The target is the hydrogenase maturation nickel metallochaperone HypA from Phycisphaerae.

Target sequence: MAQGTAMVCTNCQFSLEAWEDGNPYGIDADKLLIEGLSRQEAKVNFYHPQPPPDGAFEFGVDVPHLCLACAFEFCVDNEEPTSTCPSCQSPKICDLWELESKTCPKCRRGTFVSDGFMIS

Starting nanobody, numbered sequentially along the chain: QVQLVESGGGSVQAGGSLRLSCAASGYTLSDYAIGWFRQAPGKEREGVAALYARRGRTYYADSVKGRFTVSLDNAKNTVYLQMNSLKPEDTALYYCAAASFFSDYWPYERFYKYWGQGTQVTVSA

In silico complex, binder last:
């Protein structure tokens, strides 16, 4: 079961929904090898309780992140991880699930707190 | 490339304990979901336990809950499976495996990209 929470800035109310599982995917063999699509285009997401896609042969997760320097939101593919923000190249990137107590990049005055608890 | 090597297998009397180790080279285990699987003769391989250190999550098959504990030593880049109160039914070839993600899919071997060669555990009555 996936767990989730809202990460909310104590000062400016900037809020992000954080999910522990991120965005799981499989790489569909037919899309990649037969249709000639890119690896990114061949990704097929699946979420609990859906069974894993039968046609997939590689699996990974796209993990939502926030740039703590410029507030850009993006995913890091944990099979091809990057260490910098694609917008501003800052190394200060953070998995949304780990935002608690981090300084808010929007206002630079508040910190994130976990507000609520969700199960999917 | 990435290699996993299990060790610590052996023979023990029922009620005994063993600790299996899974050491990695070429990558950092804390970045992966690490699963332990076992295969008894004539049976399908099954998930036993898993650890996902980035989330602080551990998972256990119902048949081993309370008896087995999975843990990670970051300094040694090694995952352990502590097996206590062993039973003859625990006799199997034990494998460690690494996957890029975790969750309720932890017992599905299709998600694990890297596998060790296995270490034998034999529990006599």
């Amino acid at each position: 079961m996936a767990q989730g929470t809202a990460m909310v800035c104590t000062n400016c109310q900037f809020s992000l929904e954080a999910w522990e599982d991120g965005n799981p995917y499989g790489i569909d063999a037919d899309k990649l090898l037969i249709e000639g699509l890119s690896r990114q285009e061949a990704k097929v997401n699946f979420y609990h309780p859906q069974p894993p896609p039968d046609g997939a042969f590689e699996f990974g997760v796209d993990v939502p992140h926030l740039c703590l320097a410029c507030a850009f939101e993006f995913c890091v593919d944990n099979e091809e991880p990057t260490s910098t923000c694609p917008s501003c190249q800052s190394p200060k990137i953070c998995d949304l699930w780990e935002l608690e107590s981090k300084t808010c990049p929007k206002c630079r005055r508040g910190t994130f707190v976990s507000d609520g608890f969700m199960i999917s | 490339q990435v290699q996993l090597v299990e060790s610590g297998g052996g023979s023990v009397q029922a009620g005994g304990s063993l600790r299996l180790s899974c050491a990695a080279s070429g990558y950092t285990l804390s970045d992966y979901a690490i699963g332990w699987f076992r295969q008894a003769p004539g049976k399908e391989r099954e998930g036993v336990a898993a650890l996902y250190a980035r989330r602080g999550r551990t998972y256990y098959a119902d048949s081993v809950k309370g008896r087995f504990t999975v843990s990670l030593d970051n300094a040694k880049n090694t995952v352990y499976l502590q097996m206590n109160s062993l039973k003859p039914e625990d006799t199997a070839l034990y494998y460690c495996a690494a996957a890029s993600f975790f969750s309720d899919y932890w017992p599905y071997e299709r998600f694990y990209k890297y596998w060790g060669q296995g270490t034998q555990v034999t529990v006599s009555a």

All structures and binding effects described here are inferred by computation, and none has been observed experimentally.

The first mutant, Asp104Trp + Lys113Tyr in the nanobody's CDR3, is predicted to bind worse than the starting design. Asp104 hydrogen-bonds to the target's His48 and Met1 backbone, whereas tryptophan only rests against these and nearby residues. Tyr113 trades a salt bridge with target Glu79 for a hydrogen bond to the Phe59 backbone. The binder's Tyr105 also loses its bonds to the backbone of Tyr47 and His48, so the added bulk may disturb its neighbor. Neither mutation is kept.

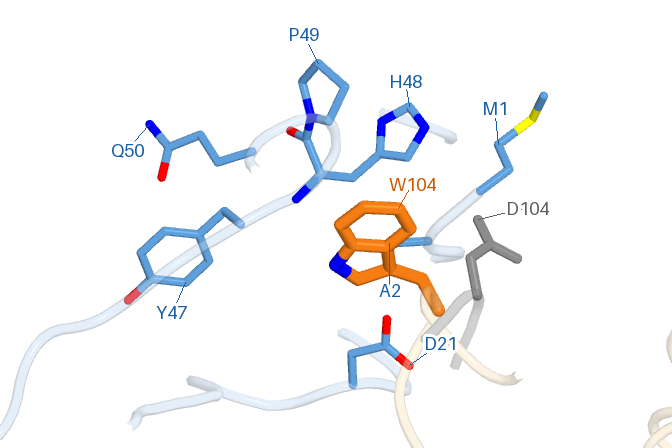
Asp104Trp near target Met1, Asp21, Tyr47 and His48, with the old side chain gray, the new one orange and the target's residues blue. Each close-up shows one of several predicted models, with close polar atoms joined by dashes; some don't hold up in repeat predictions, and the text doesn't count them.

With Ser100Arg + Asp104Ser, predicted affinity increases. Ser104 stays against the target's His48 and now hydrogen-bonds to Asp21 through both side chain and backbone. A small, neutral hydroxyl plausibly suits this acidic neighbor better than another carboxylate does. Arg100 gives up serine's hydrogen bonds to target Asn78 and Glu79 and only grazes them, although its charge complements the glutamate. The contributions cannot be separated, and the pair becomes the best design so far.

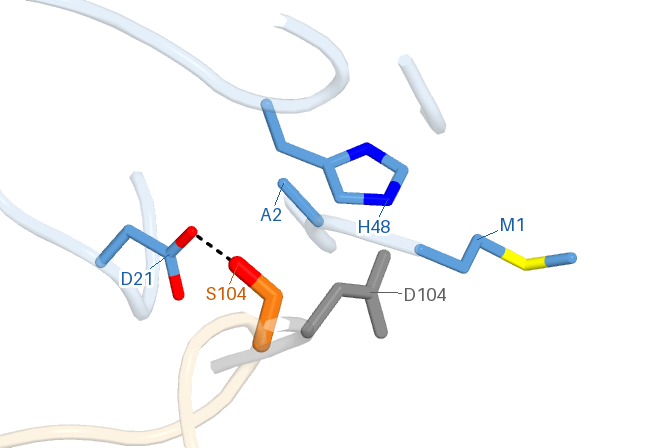
Asp104Ser beside target Met1, Ala2, Asp21 and His48.

Arg110Lys + Phe111Val ranks better than that design. Lys110 still lies against target Phe59, while the hydrogen bond from this position shifts from the backbone of Ala56 to that of Pro53. Val111 retains contact with Pro52 and Phe59 but no longer reaches Phe46. Elsewhere, the binder's Arg100 settles against Glu79 and its Phe102 against Val61, suggesting that slimmer side chains let CDR3 seat more comfortably. Both mutations are carried forward.

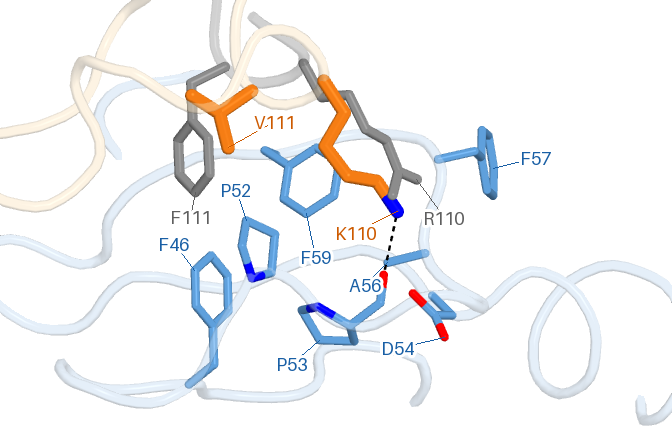
Arg110Lys + Phe111Val among target Phe46, Pro52, Pro53, Ala56 and Phe59.

Computed binding goes down for Tyr59Thr + Tyr108Ile. In CDR2, Tyr59 only brushes target Glu20, and threonine makes no lasting contact. Tyr108 lies against the target's Pro51 and Pro52, but isoleucine reaches only Pro52, which the binder's Tyr105 now lets go. Aromatic rings stack well on prolines, and a branched aliphatic side chain may cover them less well. Both tyrosines stay.

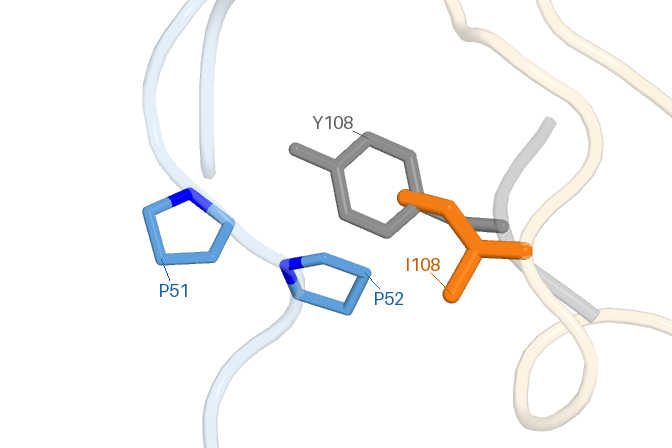
Tyr108Ile next to target Pro51 and Pro52.

Ser104Arg + Tyr105Met is predicted to bind far worse. The mutant cannot be placed reliably on the target, so only what it removes can be described. Ser104 hydrogen-bonds to target Asp21, while Tyr105 nestles among Phe46, Tyr47, His48 and Pro52 and bonds to that loop's backbone. Methionine has neither ring nor hydroxyl, and arginine may be too large for the serine's place. The mutant is discarded.

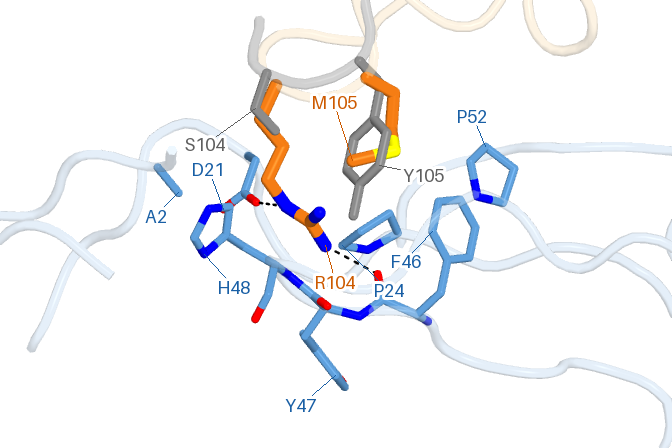
Ser104Arg + Tyr105Met, shown with target Asp21, Phe46, Tyr47, His48 and Pro52.

Phe101Thr + Phe102Gly leaves predicted affinity about the same. At this stage Phe101 only skims target Val61 and Asn78, so threonine has little to lose. Gly102 gives up the ring's contact with Val61, but the binder's Arg54 gains a salt bridge with Asp95 and its Ser104 meets Met1. These shifts may offset one another, and the best design so far is unchanged.

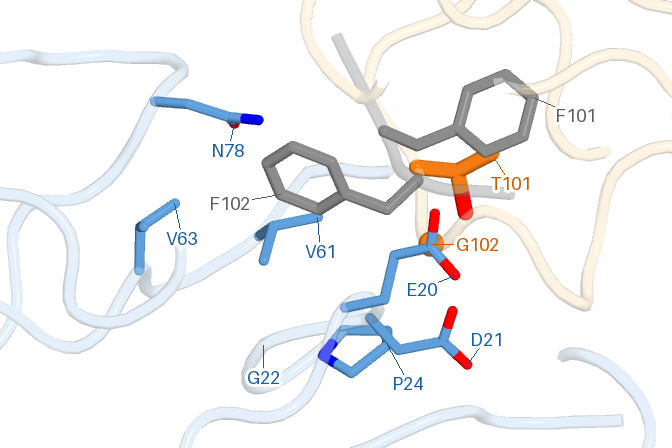
Phe101Thr + Phe102Gly near target Asp21, Pro24, Val61 and Asn78.

The CDR2 mutant Arg55Lys + Arg57Leu is inferior by the score. Arg55 forms salt bridges with target Asp95 and Glu98, lies against Trp97 and hydrogen-bonds to the Glu20 backbone. Lysine preserves only the contacts with Asp95 and Trp97. Leu57 drifts free, losing arginine's salt bridge with Glu20 and hydrogen bond to Gln3. This acidic patch appears to favor the broad guanidinium group, which can engage several partners at once, and the arginines remain.

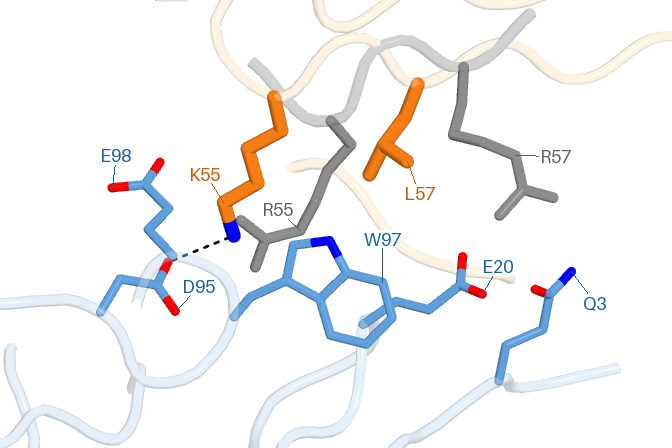
Arg55Lys + Arg57Leu facing target Gln3, Glu20, Asp95, Trp97 and Glu98.

Arg100Thr + Ser103Gly ranks about level with the best design so far. Arg100 leans on target Asn78 and Glu79 and bonds to the Asn78 backbone, and the shorter threonine manages hydrogen bonds to both residues. Gly103, however, lacks the hydroxyl with which serine bonds to Glu20 and Asp21. A gain at one site may balance a loss at the other. The mutant is not adopted.

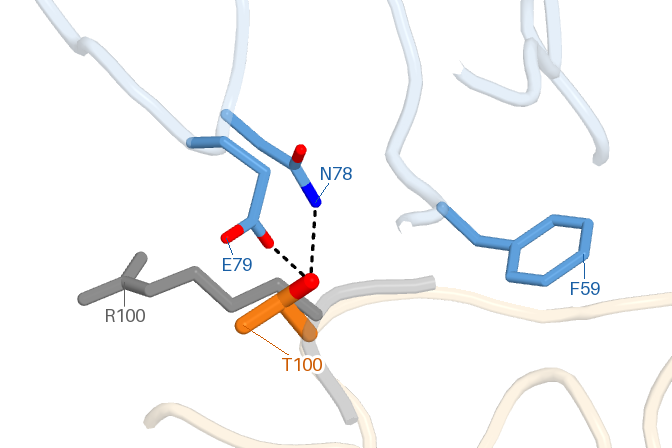
Arg100Thr beside target Phe59, Asn78 and Glu79.

Predicted affinity decreases sharply with Arg100Ser + Val111Tyr. Ser100 hydrogen-bonds to target Asn78 and Glu79, much as threonine does. Tyr111 keeps Phe59 and reaches Phe46 but loses Pro52, and the binder's Arg55 parts from Glu98. Since a small hydroxyl residue at 100 is tolerated in the previous mutant, the large ring at 111 is the likelier cause, although the contacts do not explain so steep a fall. Both mutations are dropped.

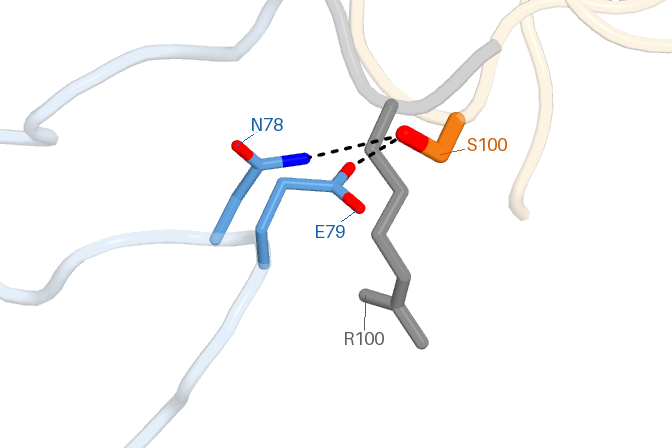
Arg100Ser beside target Asn78 and Glu79.

Lys110Ser + Val111Phe is predicted to bind worse. Serine still touches target Phe59 but loses lysine's hydrogen bond to the Pro53 backbone. Phe111, like tyrosine, exchanges Pro52 for Phe46, and again the binder's Arg55 loses Glu98 and its Phe102 loses Val61. The repetition hints that a ring at 111 shifts the binder unfavorably, though the shorter residue at 110 may share responsibility. Lys110 and Val111 are retained.

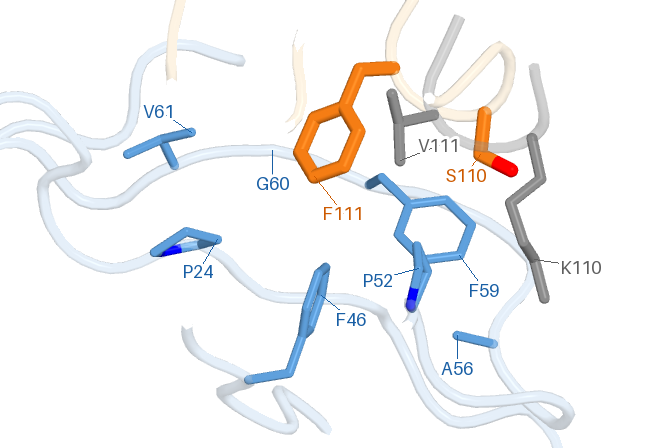
Lys110Ser + Val111Phe among target Phe46, Pro52, Ala56 and Phe59.

For Phe102Gly + Ser103Thr, computed binding goes up. Gly102 gives up contact with target Val61, and Thr103 rests against Asp21 without serine's hydrogen bonds to Glu20 and Asp21. The visible gains lie elsewhere: the binder's Phe101 now presses against Val63 and Asn78, and its Arg54 forms a salt bridge with Asp95. Glycine may give the loop freedom to seat Phe101, which would fit the lack of benefit when Gly102 is paired with Thr101. This mutant becomes the best design so far.

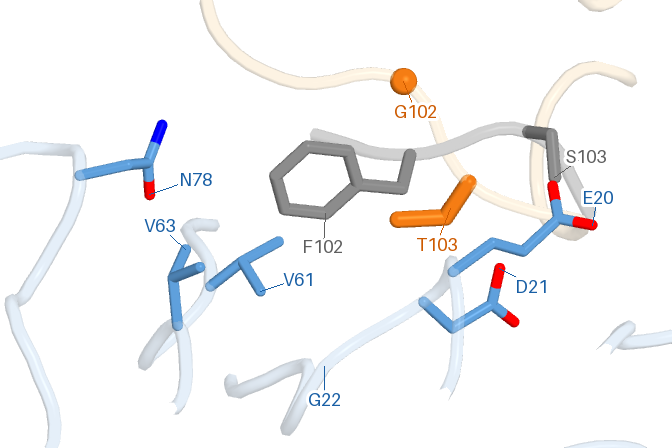
Phe102Gly + Ser103Thr near target Glu20, Asp21, Val61 and Val63.

Phe101Thr + Lys110Asn ranks worse than the updated design. Phe101 now covers target Val61, Val63 and Asn78, whereas threonine scarcely reaches Val61. Asn110 keeps Pro52 but loses Phe59 and the hydrogen bond to the Pro53 backbone. Either loss could matter, and Phe101 has more to give up than when it was first replaced, so a substitution's cost may depend on its surroundings. Neither change is kept.

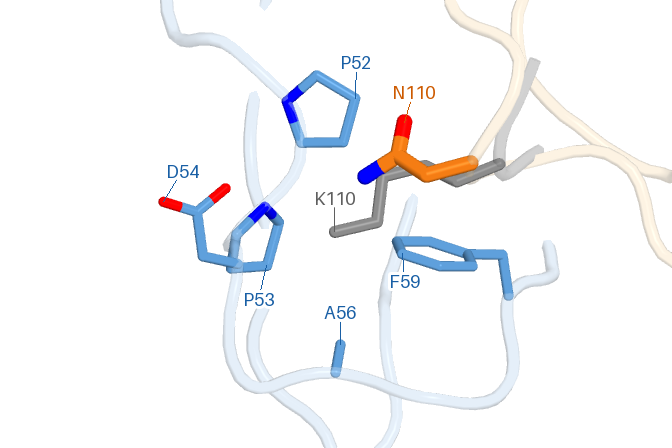
Lys110Asn beside target Pro52, Pro53 and Phe59.

Predicted affinity also decreases for Tyr59Ser + Phe101Thr. The binder's Tyr59 now hydrogen-bonds to target Glu20, and serine, despite its hydroxyl, seems too short to do so. Thr101 makes only glancing contacts around Val61 in place of the ring's close fit. With Lys110 intact here, the result adds support for a large hydrophobic residue at 101, without isolating it. The mutant is set aside.

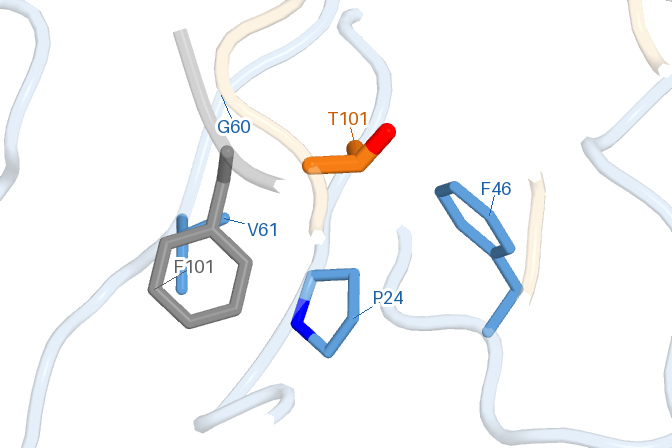
Phe101Thr near target Pro24, Phe46, Gly60 and Val61, with the old binder laid onto the new pose.

Tyr59Ser + Lys110Asn is far inferior by the score. Ser59 again fails to reach target Glu20. Asn110 touches Pro52 and Phe59 but makes no bond to the Pro53 backbone. Although the binder keeps Phe101, that ring moves from Val63 and Asn78 toward Pro24 and Phe46, and Arg54 loses Asp95. Removing long hydrogen-bonding side chains from separate loops may let the whole binder slip, and the pair is rejected.

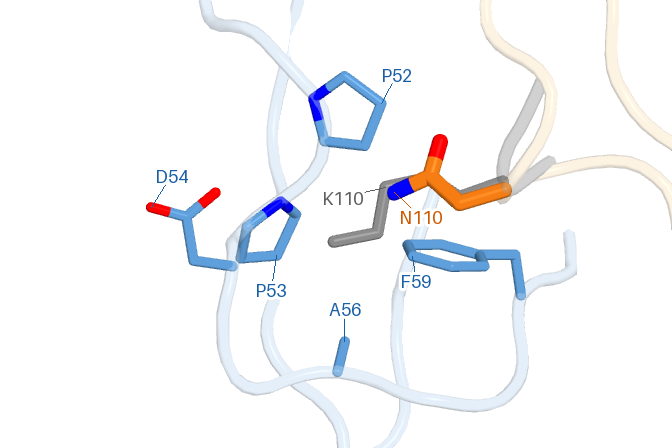
Lys110Asn with target Pro52, Pro53, Ala56 and Phe59.

With Arg54Lys + Arg57Asn, computed binding goes down. Arg54 forms salt bridges with target Asp95 and Glu98, while lysine, with the same charge, only grazes Glu98. Asn57 loses the salt bridge with Glu20 and the hydrogen bond to Gln3. Arginine's reach and shape therefore seem to matter along with its charge, and both arginines stay.

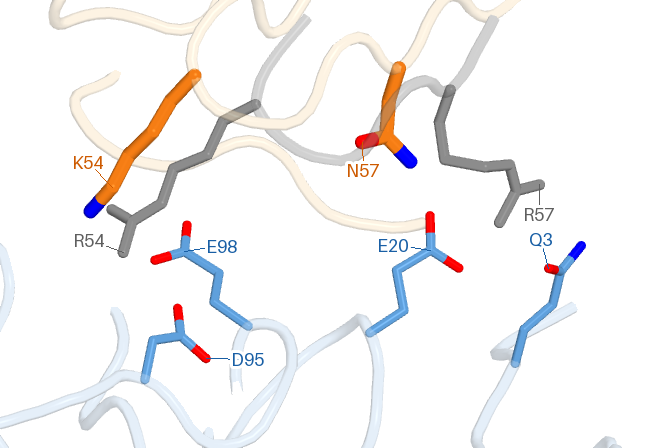
Arg54Lys + Arg57Asn facing target Gln3, Glu20, Asp95 and Glu98.

Thr103Ser + Lys110Gly is predicted to bind much worse. Ser103 regains a hydrogen bond to target Asp21 and touches Glu20. Gly110, with no side chain, loses Pro52 and the bond to Pro53 and hardly meets Phe59, while the binder's Phe101 again leaves Val63 and Asn78. Because Ser103 served in earlier best designs, the missing lysine probably accounts for most of the decline. The mutant is not carried forward.

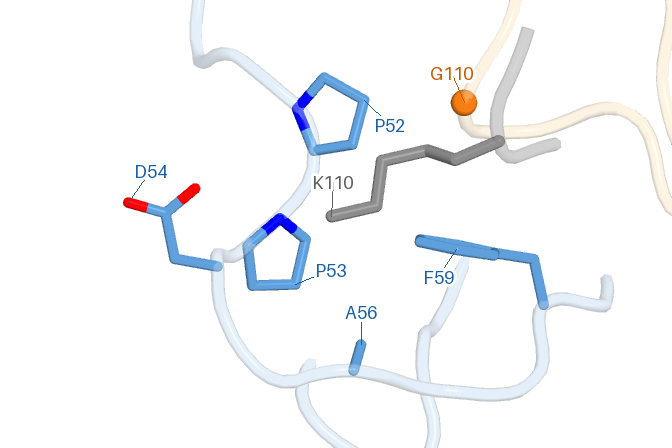
Lys110Gly beside target Pro52, Pro53 and Phe59.

The mutant Tyr105Asn + Val111Phe ranks worse. Tyr105 sits among the target's Pro24, Phe46, Tyr47, Gln50, Pro51 and Pro52, hydrogen-bonding to the backbone of Tyr47, His48 and Gln50. Asparagine merely rests against His48. Phe111 adds Phe46 and Gly60 to valine's contact with Phe59, but the binder's Lys110 loses its bond to Pro53 and Lys113 its salt bridge with Glu79. A ring at 111 apparently cannot make up for the one removed at 105, and neither mutation is kept.

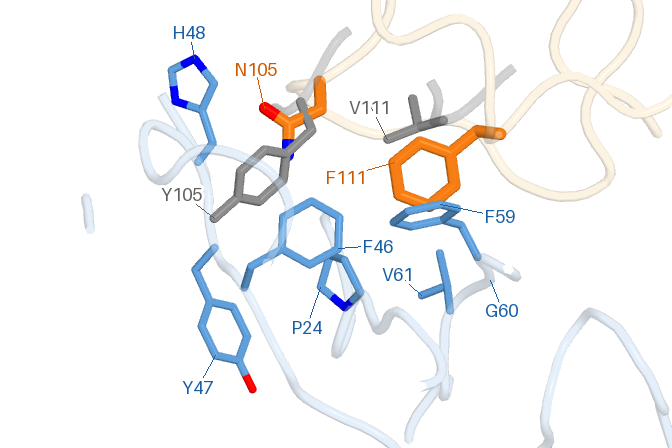
Tyr105Asn + Val111Phe among target Pro24, Phe46, Tyr47, His48 and Phe59.

Arg54Leu + Arg57Phe lowers predicted affinity. Leu54 cannot form salt bridges with target Asp95 and Glu98. Phe57 lies against Glu20 and Trp97 but gives up the salt bridge with Glu20 and the hydrogen bond to Gln3, and the binder's Arg55 loses its bond to the Glu20 backbone. Hydrophobic contact seems a poor exchange for charge pairing here, so this mutant is also dropped.

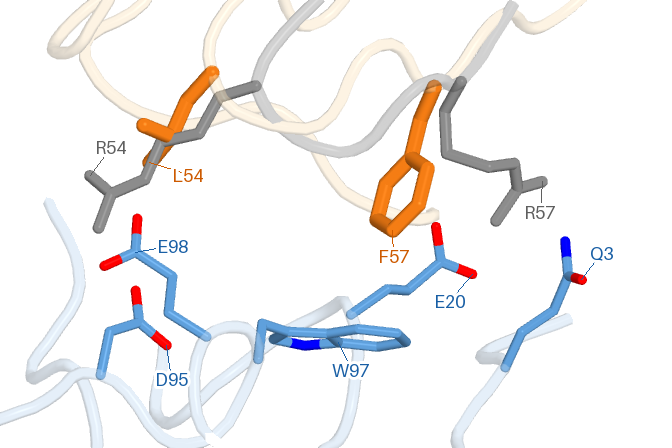
Arg54Leu + Arg57Phe facing target Gln3, Glu20, Asp95, Trp97 and Glu98.

The best design overall carries Ser100Arg + Phe102Gly + Ser103Thr + Asp104Ser + Arg110Lys + Phe111Val. It is predicted to bind far better than the starting nanobody, with a confidently modelled interface.

Final sequence: QVQLVESGGGSVQAGGSLRLSCAASGYTLSDYAIGWFRQAPGKEREGVAALYARRGRTYYADSVKGRFTVSLDNAKNTVYLQMNSLKPEDTALYYCAAARFGTSYWPYEKVYKYWGQGTQVTVSA

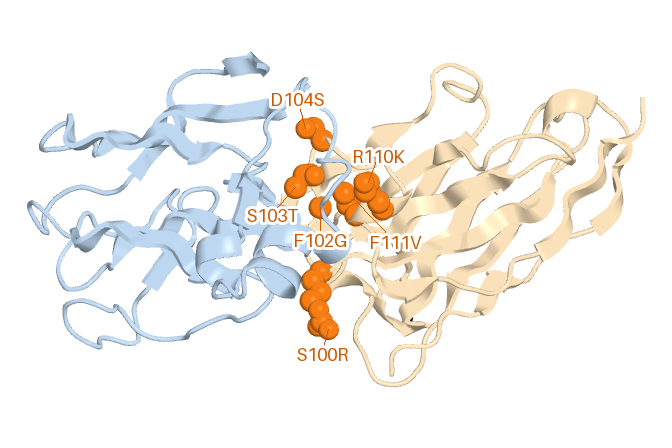
The whole final complex, with the target pale blue, the binder pale orange and the side chains that differ from the start as orange spheres.

Because the mutations come in pairs, preferences at single positions remain inferences. In CDR2, the predictions favor arginines at 54, 55 and 57 against the target's acidic Glu20, Asp95 and Glu98, with Tyr59 reaching Glu20. In CDR3, they favor Tyr105, which combines a ring with hydrogen bonding at the target loop from Phe46 to Pro52, along with Tyr108 on Pro51 and Pro52 and Phe101 on Val61 and Val63. Position 110 suits a long side chain, preferably lysine, that can lie along target Phe59 and bond to the Pro53 backbone. Arg100 and Lys113 pair with target Glu79, though threonine appears tolerable at 100.

Between these anchors, the predictions favor small residues: Gly102, Thr103 and Ser104 in the stretch beside target Asp21, and Val111 against Phe59. They disfavor replacing the CDR2 arginines, even with lysine, removing the rings that are well seated, shortening residue 110, and adding bulk at 104 or 111.